# Redesigning a minibinder against human putative nucleosome assembly protein 1-like 6

The target is human putative nucleosome assembly protein 1-like 6.

Target sequence: MMEGLGEHSTAGEMGPLLGAVAATASPQSLMEYSSDADFIESLPLVVKYRVYTLKKLQAKCAVLEAKYLREFHSVERKFATIYGPLLEKRRQITNALYEPTKEECER

Starting binder: MIEFLRAFVPLMERTLRLVAELGDVDREAEKRKVRRTMKLYRKVEAAVAASDDDLDEEEAAELRRLMREARRLYRRLKRALEELERQ

The two are predicted to dock like this:
């Protein structure tokens, strides 16, 4: 199914040159450049299609990440409500042991 | 703590599943998820160690079971993070 989207290459698919650009650019590299619309439009059609496909995957991953983070924060808030005071009390005791020097920042 | 772990253990499992499915798609996003989950586990471990709750034998056994599972998943998360950083 996904291979059916290479329609614009025309009869000129004799160009391993397009393959050289796509083959040397990793998905991570293409994603880094994909924020510049003028750059994307300057690319060969095959590479441009690959960039747009990766951007769609990135968008789907962002939705999944947002759902995950909501769930994570719900779980984290539950923990903090139950045990946050205990952990803060222990942190205060530790800080008292280090009172003269406060270079040790605990995050 | 038992109720919390019953929610946290599945979250740890989902984190690992997302790394397996999406680690090649958005490596940095998956690293962030793993780091966040590992950080929360360390807070949980500290809270359990500091806890002096009166648990009956059944509750104590369940807590130990859940903590064993969470620790196993934490080790898997640590390995997954190391692999993601190696790339």

All structures and binding effects here come from computation, not experiment.

## Glycine in place of Pro10, methionine in place of Leu40

Problem: The binder's Pro10, in helix 1, has no lasting target contact, while Leu40, in helix 2, lies against target Phe72, Glu76 and Phe79. Do these mutations favour binding or disfavour it?

Solution: They are predicted to favour it, and this candidate becomes the parent, the base for further mutations. Met40 keeps both phenylalanines and leaves Glu76. Flexible methionine may suit the rings, or removing proline may relax helix 1; their contributions cannot be separated.

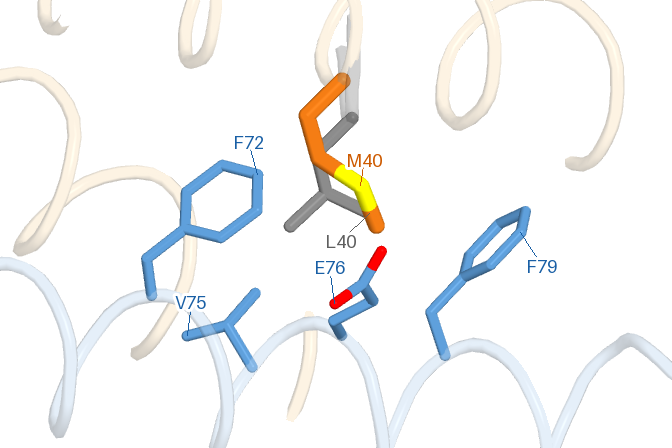
Methionine (orange) in place of Leu40 (gray), with target Phe72, Val75, Glu76 and Phe79 (blue). Each close-up shows one of several predicted models, with close polar atoms joined by dashes; the text goes by what most predictions agree on, which may be fewer bonds.

## Tyrosine in place of Leu11 and Ala29, tryptophan in place of Arg36

Problem: Leu11, in binder helix 1, nestles among target Tyr68, Glu71, Phe72 and Val75. In helix 2, Ala29 has no regular partner and Arg36 meets target Phe72. What consequence do these mutations have?

Solution: Predicted binding becomes far weaker, so the parent stays. The binder cannot be placed reliably, so crowding by the three large aromatics is only a guess.

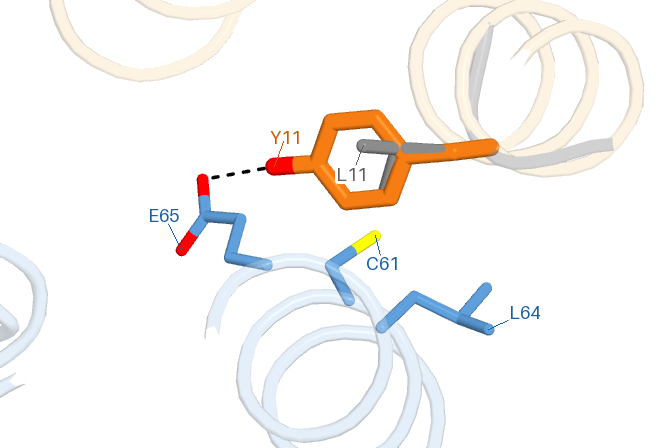
Tyrosine in place of Leu11, with the parent overlaid on the new pose near target Cys61, Leu64 and Glu65.

## Phenylalanine in place of Leu22, tryptophan in place of Ala47

Problem: The binder's Leu22 (helix 1) touches target Leu64, and its Ala47 (helix 2) touches target Phe79 and Tyr83. Do these mutations leave binding intact?

Solution: No, they impair predicted binding and are dropped. Phe22 adds target Lys60 and Cys61, and Trp47 adds target Ile82, but binder Met1 and Leu18 lose target Tyr83 and Tyr68, respectively. The larger rings may disturb neighbouring packing.

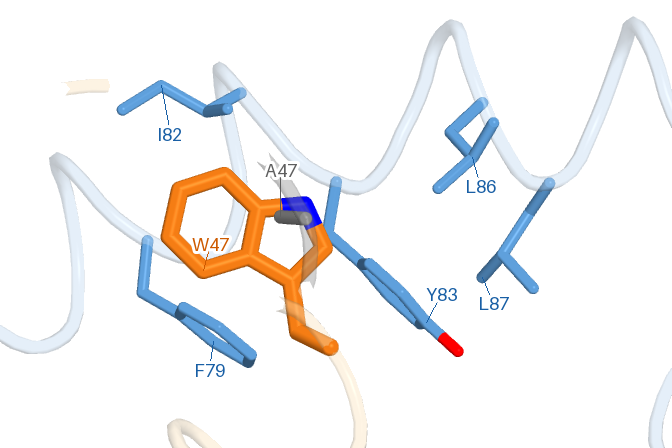
Tryptophan in place of Ala47, with target Phe79, Ile82 and Tyr83.

## Methionine in place of Ala7, Lys33 and Ala50

Problem: Binder Ala7 (helix 1) and Ala50 (helix 2) only graze target Val75 and Arg90, respectively. Lys33 (helix 2) touches target Tyr68 and forms a salt bridge with target Glu65. Is this candidate predicted to be the better binder?

Solution: Yes, slightly, and it becomes the parent. Met7 reaches target Ser74 and Val75, Met50 reaches target Leu87 and Arg90, and Met33 keeps lysine's neighbours without the salt bridge. Longer side chains plausibly cover surface the alanines leave open.

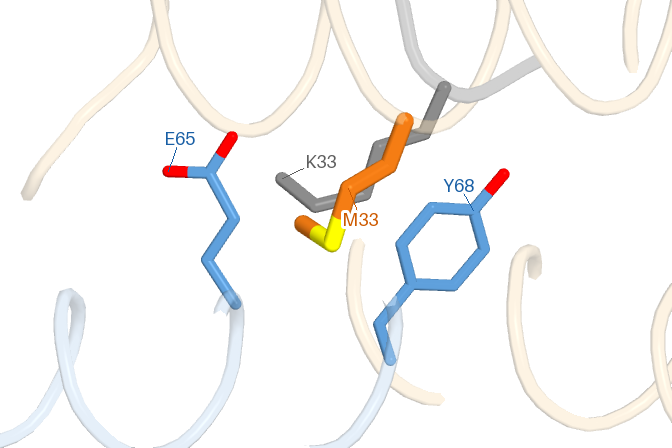
Methionine in place of Lys33, with target Glu65 and Tyr68.

## Glutamine in place of Met12, glutamate in place of Asp53

Problem: Neither Met12, in binder helix 1, nor Asp53, in a loop, consistently touches the target. Would these mutations be worth keeping?

Solution: Not especially; predicted binding barely changes, and the parent stays. Both replacements also remain off the interface, which probably explains the result.

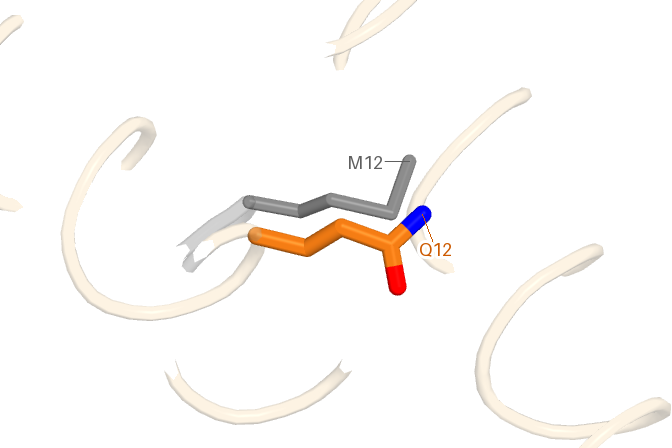
Glutamine in place of Met12, with no target residue near enough to draw.

## Tyrosine in place of Arg36, phenylalanine in place of Ser51

Problem: Binder Arg36 lies along target Tyr68, Leu69 and Phe72, while loop residue Ser51 brushes target Tyr83 and Leu86. Do aromatics here favour binding or disfavour it?

Solution: Neither, the prediction suggests, so neither is kept. Tyr36 has arginine's partners and Phe51 only skims Leu86, so the rings seem to add little useful packing.

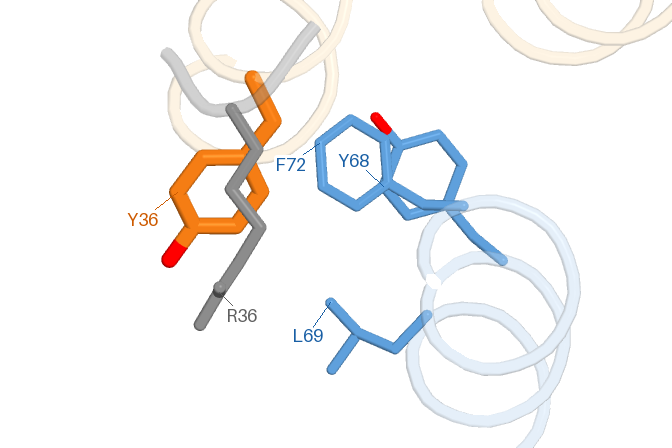
Tyrosine in place of Arg36, with target Tyr68, Leu69 and Phe72.

## Valine in place of Phe4, glutamine in place of Thr15, tyrosine in place of Val25

Problem: In binder helix 1, Phe4 spans target Val75, Lys78, Phe79, Ile82 and Tyr83, and Thr15 meets target Tyr68. Loop residue Val25 touches target Leu57 and Cys61. What happens to binding?

Solution: It is predicted to weaken, and the parent stays. Val4 retains only Phe79 and Ile82. Gln15 hydrogen-bonds to Tyr68, and Tyr25 to the target backbone at Leu54 and Gln58, but these gains may not repay the lost aromatic packing.

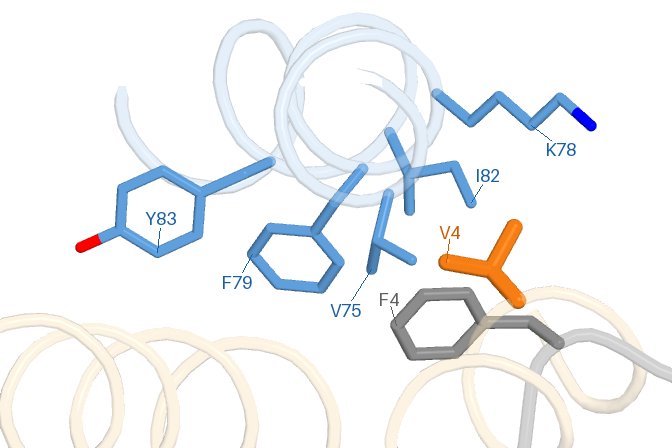
Valine in place of Phe4, with target Val75, Lys78, Phe79, Ile82 and Tyr83.

## Valine in place of Met1, arginine in place of Leu11, isoleucine in place of Met33

Problem: The binder's terminal Met1 touches target Tyr83, Leu11 sits among target Tyr68, Glu71, Phe72 and Val75, and Met33 meets target Glu65 and Tyr68. Does binding stay intact?

Solution: No, modelled binding suffers, and the candidate is dropped. Val1 and Ile33 preserve their contacts. Arg11 forms a salt bridge with Glu71 but loses both aromatic partners, making it the likeliest cause.

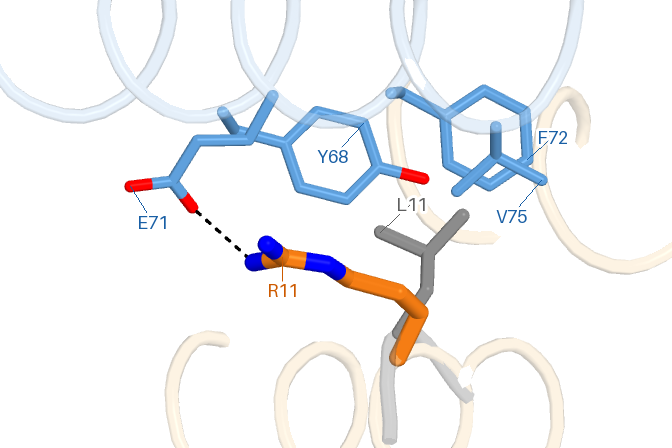
Arginine in place of Leu11, with target Tyr68, Glu71, Phe72 and Val75.

## Histidine in place of Leu11, valine in place of Met40, phenylalanine in place of Met50

Problem: Binder Leu11 occupies that same patch, Met40 now touches target Phe72, Val75 and Phe79, and Met50 meets target Leu87 and Arg90. Is this candidate predicted to bind better?

Solution: No, it is predicted comparable, and the parent stays. His11 keeps leucine's partners and hydrogen-bonds to target Glu71. Val40 holds only Phe72, while Phe50 trades Leu87 for target Leu86. Gains and losses may cancel.

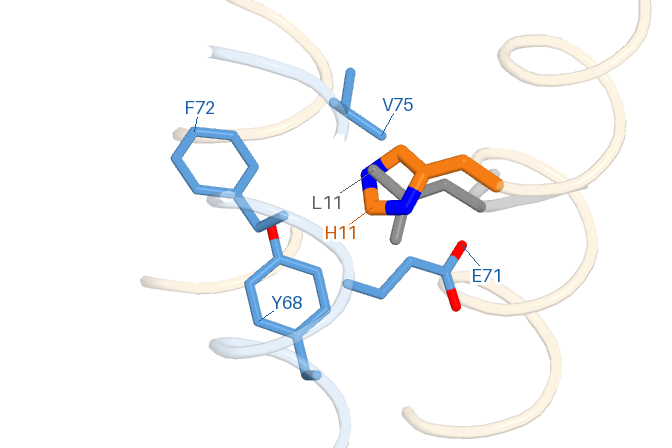
Histidine in place of Leu11, with target Tyr68, Glu71, Phe72 and Val75.

## Alanine in place of Met7, lysine in place of Met33, leucine in place of Met40

Problem: Binder Met7 covers target Ser74 and Val75; Met33, target Glu65 and Tyr68; and Met40, target Phe72, Val75 and Phe79. Would restoring the starting residues be worthwhile?

Solution: No, computed binding declines slightly, so the methionines stay. Lys33 regains its salt bridge, but Ala7 scarcely reaches the target and Leu40 misses Val75. Nonpolar coverage may matter more here than that charge pair.

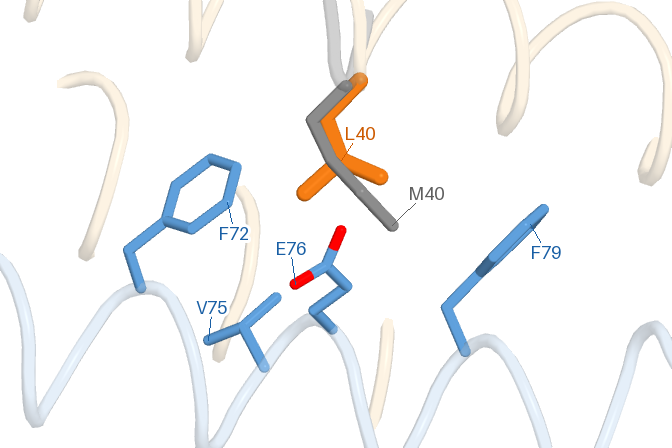
Leucine in place of Met40, with target Phe72, Val75, Glu76 and Phe79.

## Isoleucine in place of Leu22 and Met33, alanine in place of Arg86

Problem: Binder Leu22 now touches target Cys61, Met33 meets target Glu65 and Tyr68, and Arg86, in binder helix 3, lies off the interface. Do these mutations help binding or hinder it?

Solution: Neither, by prediction, and the parent stays. Both isoleucines reproduce the old contacts and Ala86 stays clear, suggesting that similar nonpolar residues can serve at 22 and 33.

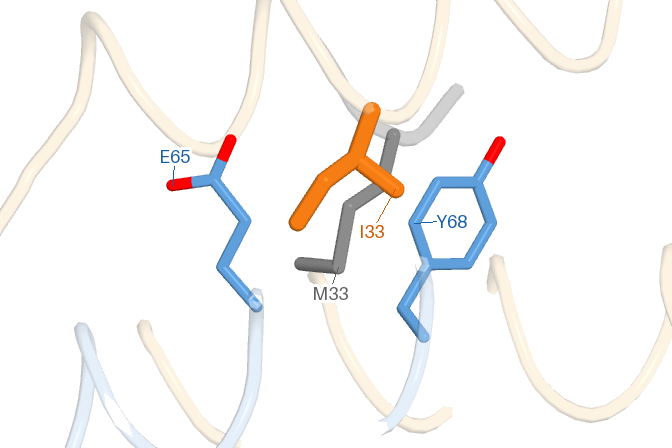
Isoleucine in place of Met33, with target Glu65 and Tyr68.

## Isoleucine in place of Leu11, tryptophan in place of Ala29

Problem: Binder Leu11 contacts target Tyr68, Glu71, Phe72 and Val75, while Ala29 just brushes target Glu65. How do these mutations affect binding?

Solution: Predicted binding weakens, so both are dropped. Ile11 keeps the same partners and Trp29 rests on Glu65 and Tyr68, but binder Phe4, Met7 and Arg14 each lose some packing. Isoleucine's branching or tryptophan's bulk may shift helix 1.

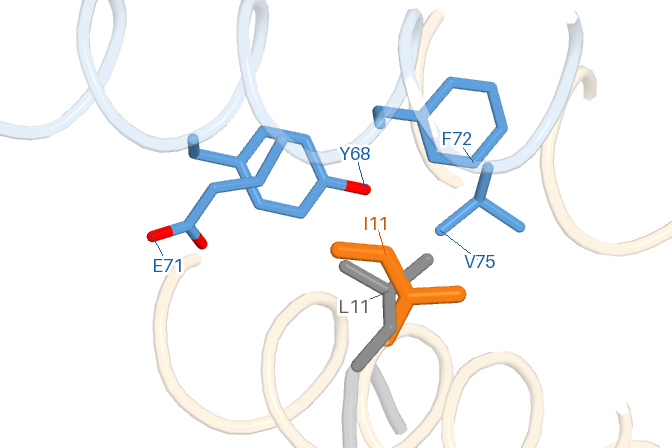
Isoleucine in place of Leu11, with target Tyr68, Glu71, Phe72 and Val75.

## Valine in place of Ile2, glutamate in place of Met7, alanine in place of Arg86

Problem: Binder Ile2 (helix 1) and Arg86 lack lasting target contacts, while Met7 lies on target Ser74 and Val75. Do these mutations leave binding intact?

Solution: Yes, predicted binding is essentially untouched, and the parent stays. Val2 and Ala86 remain uninvolved. Glu7 forms a salt bridge with target Lys78, perhaps offsetting the lost methionine packing.

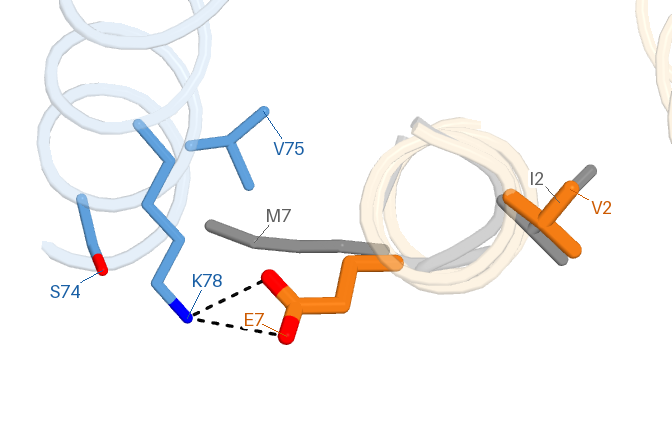
Glutamate in place of Met7 and valine in place of Ile2, with target Ser74, Val75 and Lys78.

## Isoleucine in place of Leu18, tryptophan in place of Asp26, lysine in place of Arg36

Problem: Binder Leu18 (helix 1) touches target Leu64 and Tyr68; Asp26 (loop), target Cys61; and Arg36, target Tyr68, Leu69 and Phe72. Is this candidate expected to bind better?

Solution: No, it is predicted comparable and is not kept. Ile18 holds the same partners, Trp26 adds target Met14 and Pro27, and Lys36 loses Leu69. The extra loop contacts may be worth little.

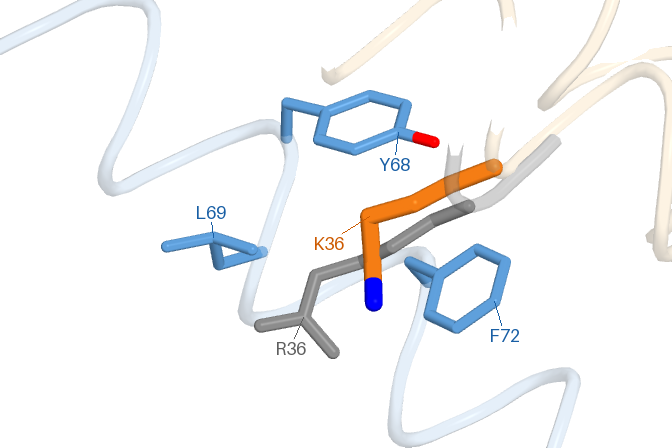
Lysine in place of Arg36, with target Tyr68, Leu69 and Phe72.

## Leucine in place of Val25, alanine in place of Leu63 and Arg86

Problem: The binder's loop residue Val25 touches target Leu57 and Cys61, while its Leu63 and Arg86, in helix 3, sit outside the interface. Would these mutations be worth keeping?

Solution: Yes, predicted binding improves slightly, and this becomes the parent. Leu25 retains only Cys61, the alanines stay off the target, and binder Glu21 gains target Leu64. These contacts do not clearly explain the gain.

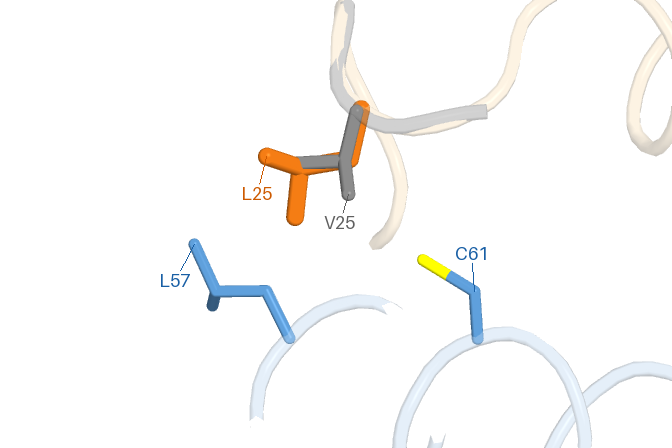
Leucine in place of Val25, with target Leu57 and Cys61.

## Asparagine in place of Arg14, tyrosine in place of Glu21 and Val44

Problem: In binder helix 1, Arg14 forms a salt bridge with target Glu71, and Glu21 touches target Leu64. Val44 (helix 2) meets target Phe79. Do these mutations favour binding or disfavour it?

Solution: Neither, the modelling suggests, so the parent stays. Asn14 hydrogen-bonds to Glu71, Tyr21 adds target Lys60, and Tyr44 adds target Val75. Binder Met1 and Phe4 lose target Tyr83, possibly cancelling any benefit.

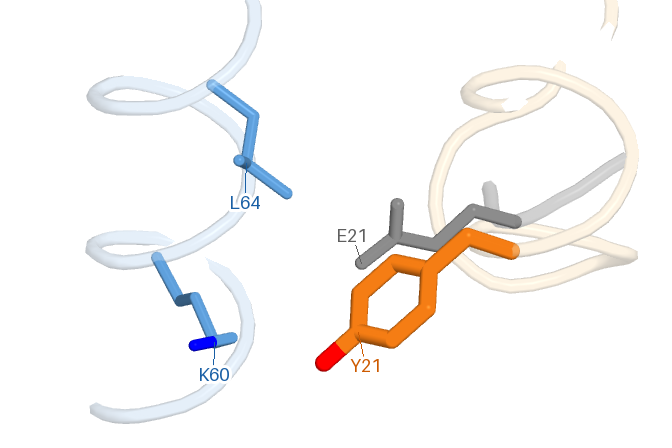
Tyrosine in place of Glu21, with target Lys60 and Leu64.

## The final design

The best design is the parent carrying Leu25, Ala63 and Ala86, along with the earlier Met7, Gly10, Met33, Met40 and Met50. It is predicted to bind far better than the start, with moderate confidence in the modelled interface.

Final sequence: MIEFLRMFVGLMERTLRLVAELGDLDREAEKRMVRRTMKMYRKVEAAVAMSDDDLDEEEAAEARRLMREARRLYRRLKRALEELEAQ

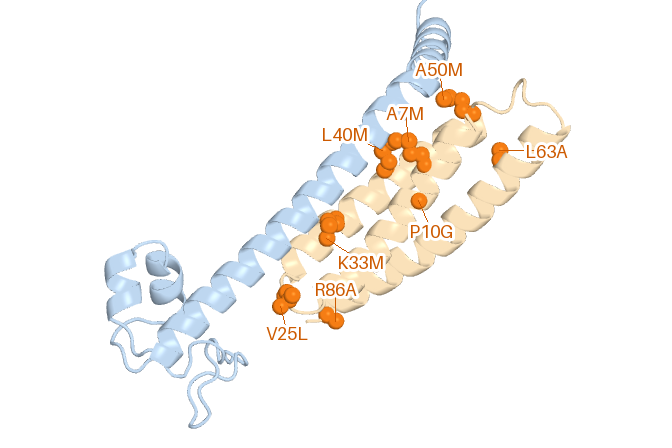
The final complex, with the target pale blue, the binder pale orange and mutated side chains as orange spheres.

## What this target wants

The predictions favour nonpolar coverage of the target's helical surface, especially Tyr68, Phe72, Val75, Phe79 and Tyr83, by binder helices 1 and 2. Because every candidate combines mutations, preferences at single positions are inferences.

On the binder, they favour a broad aromatic at 4, leucine at 11 (histidine seems tolerated), and flexible methionines at 7, 40 and 50, though alternatives there can break even. Positions 18, 22, 25 and 33 suit medium nonpolar residues, 47 appears to suit a small one, and 36 accepts arginine, lysine or tyrosine.

They argue against shrinking Phe4, against tyrosine, arginine or isoleucine at 11, and against bulky aromatics at 22, 29 or 47. New salt bridges and hydrogen bonds bring no predicted gain when they come at the expense of packing.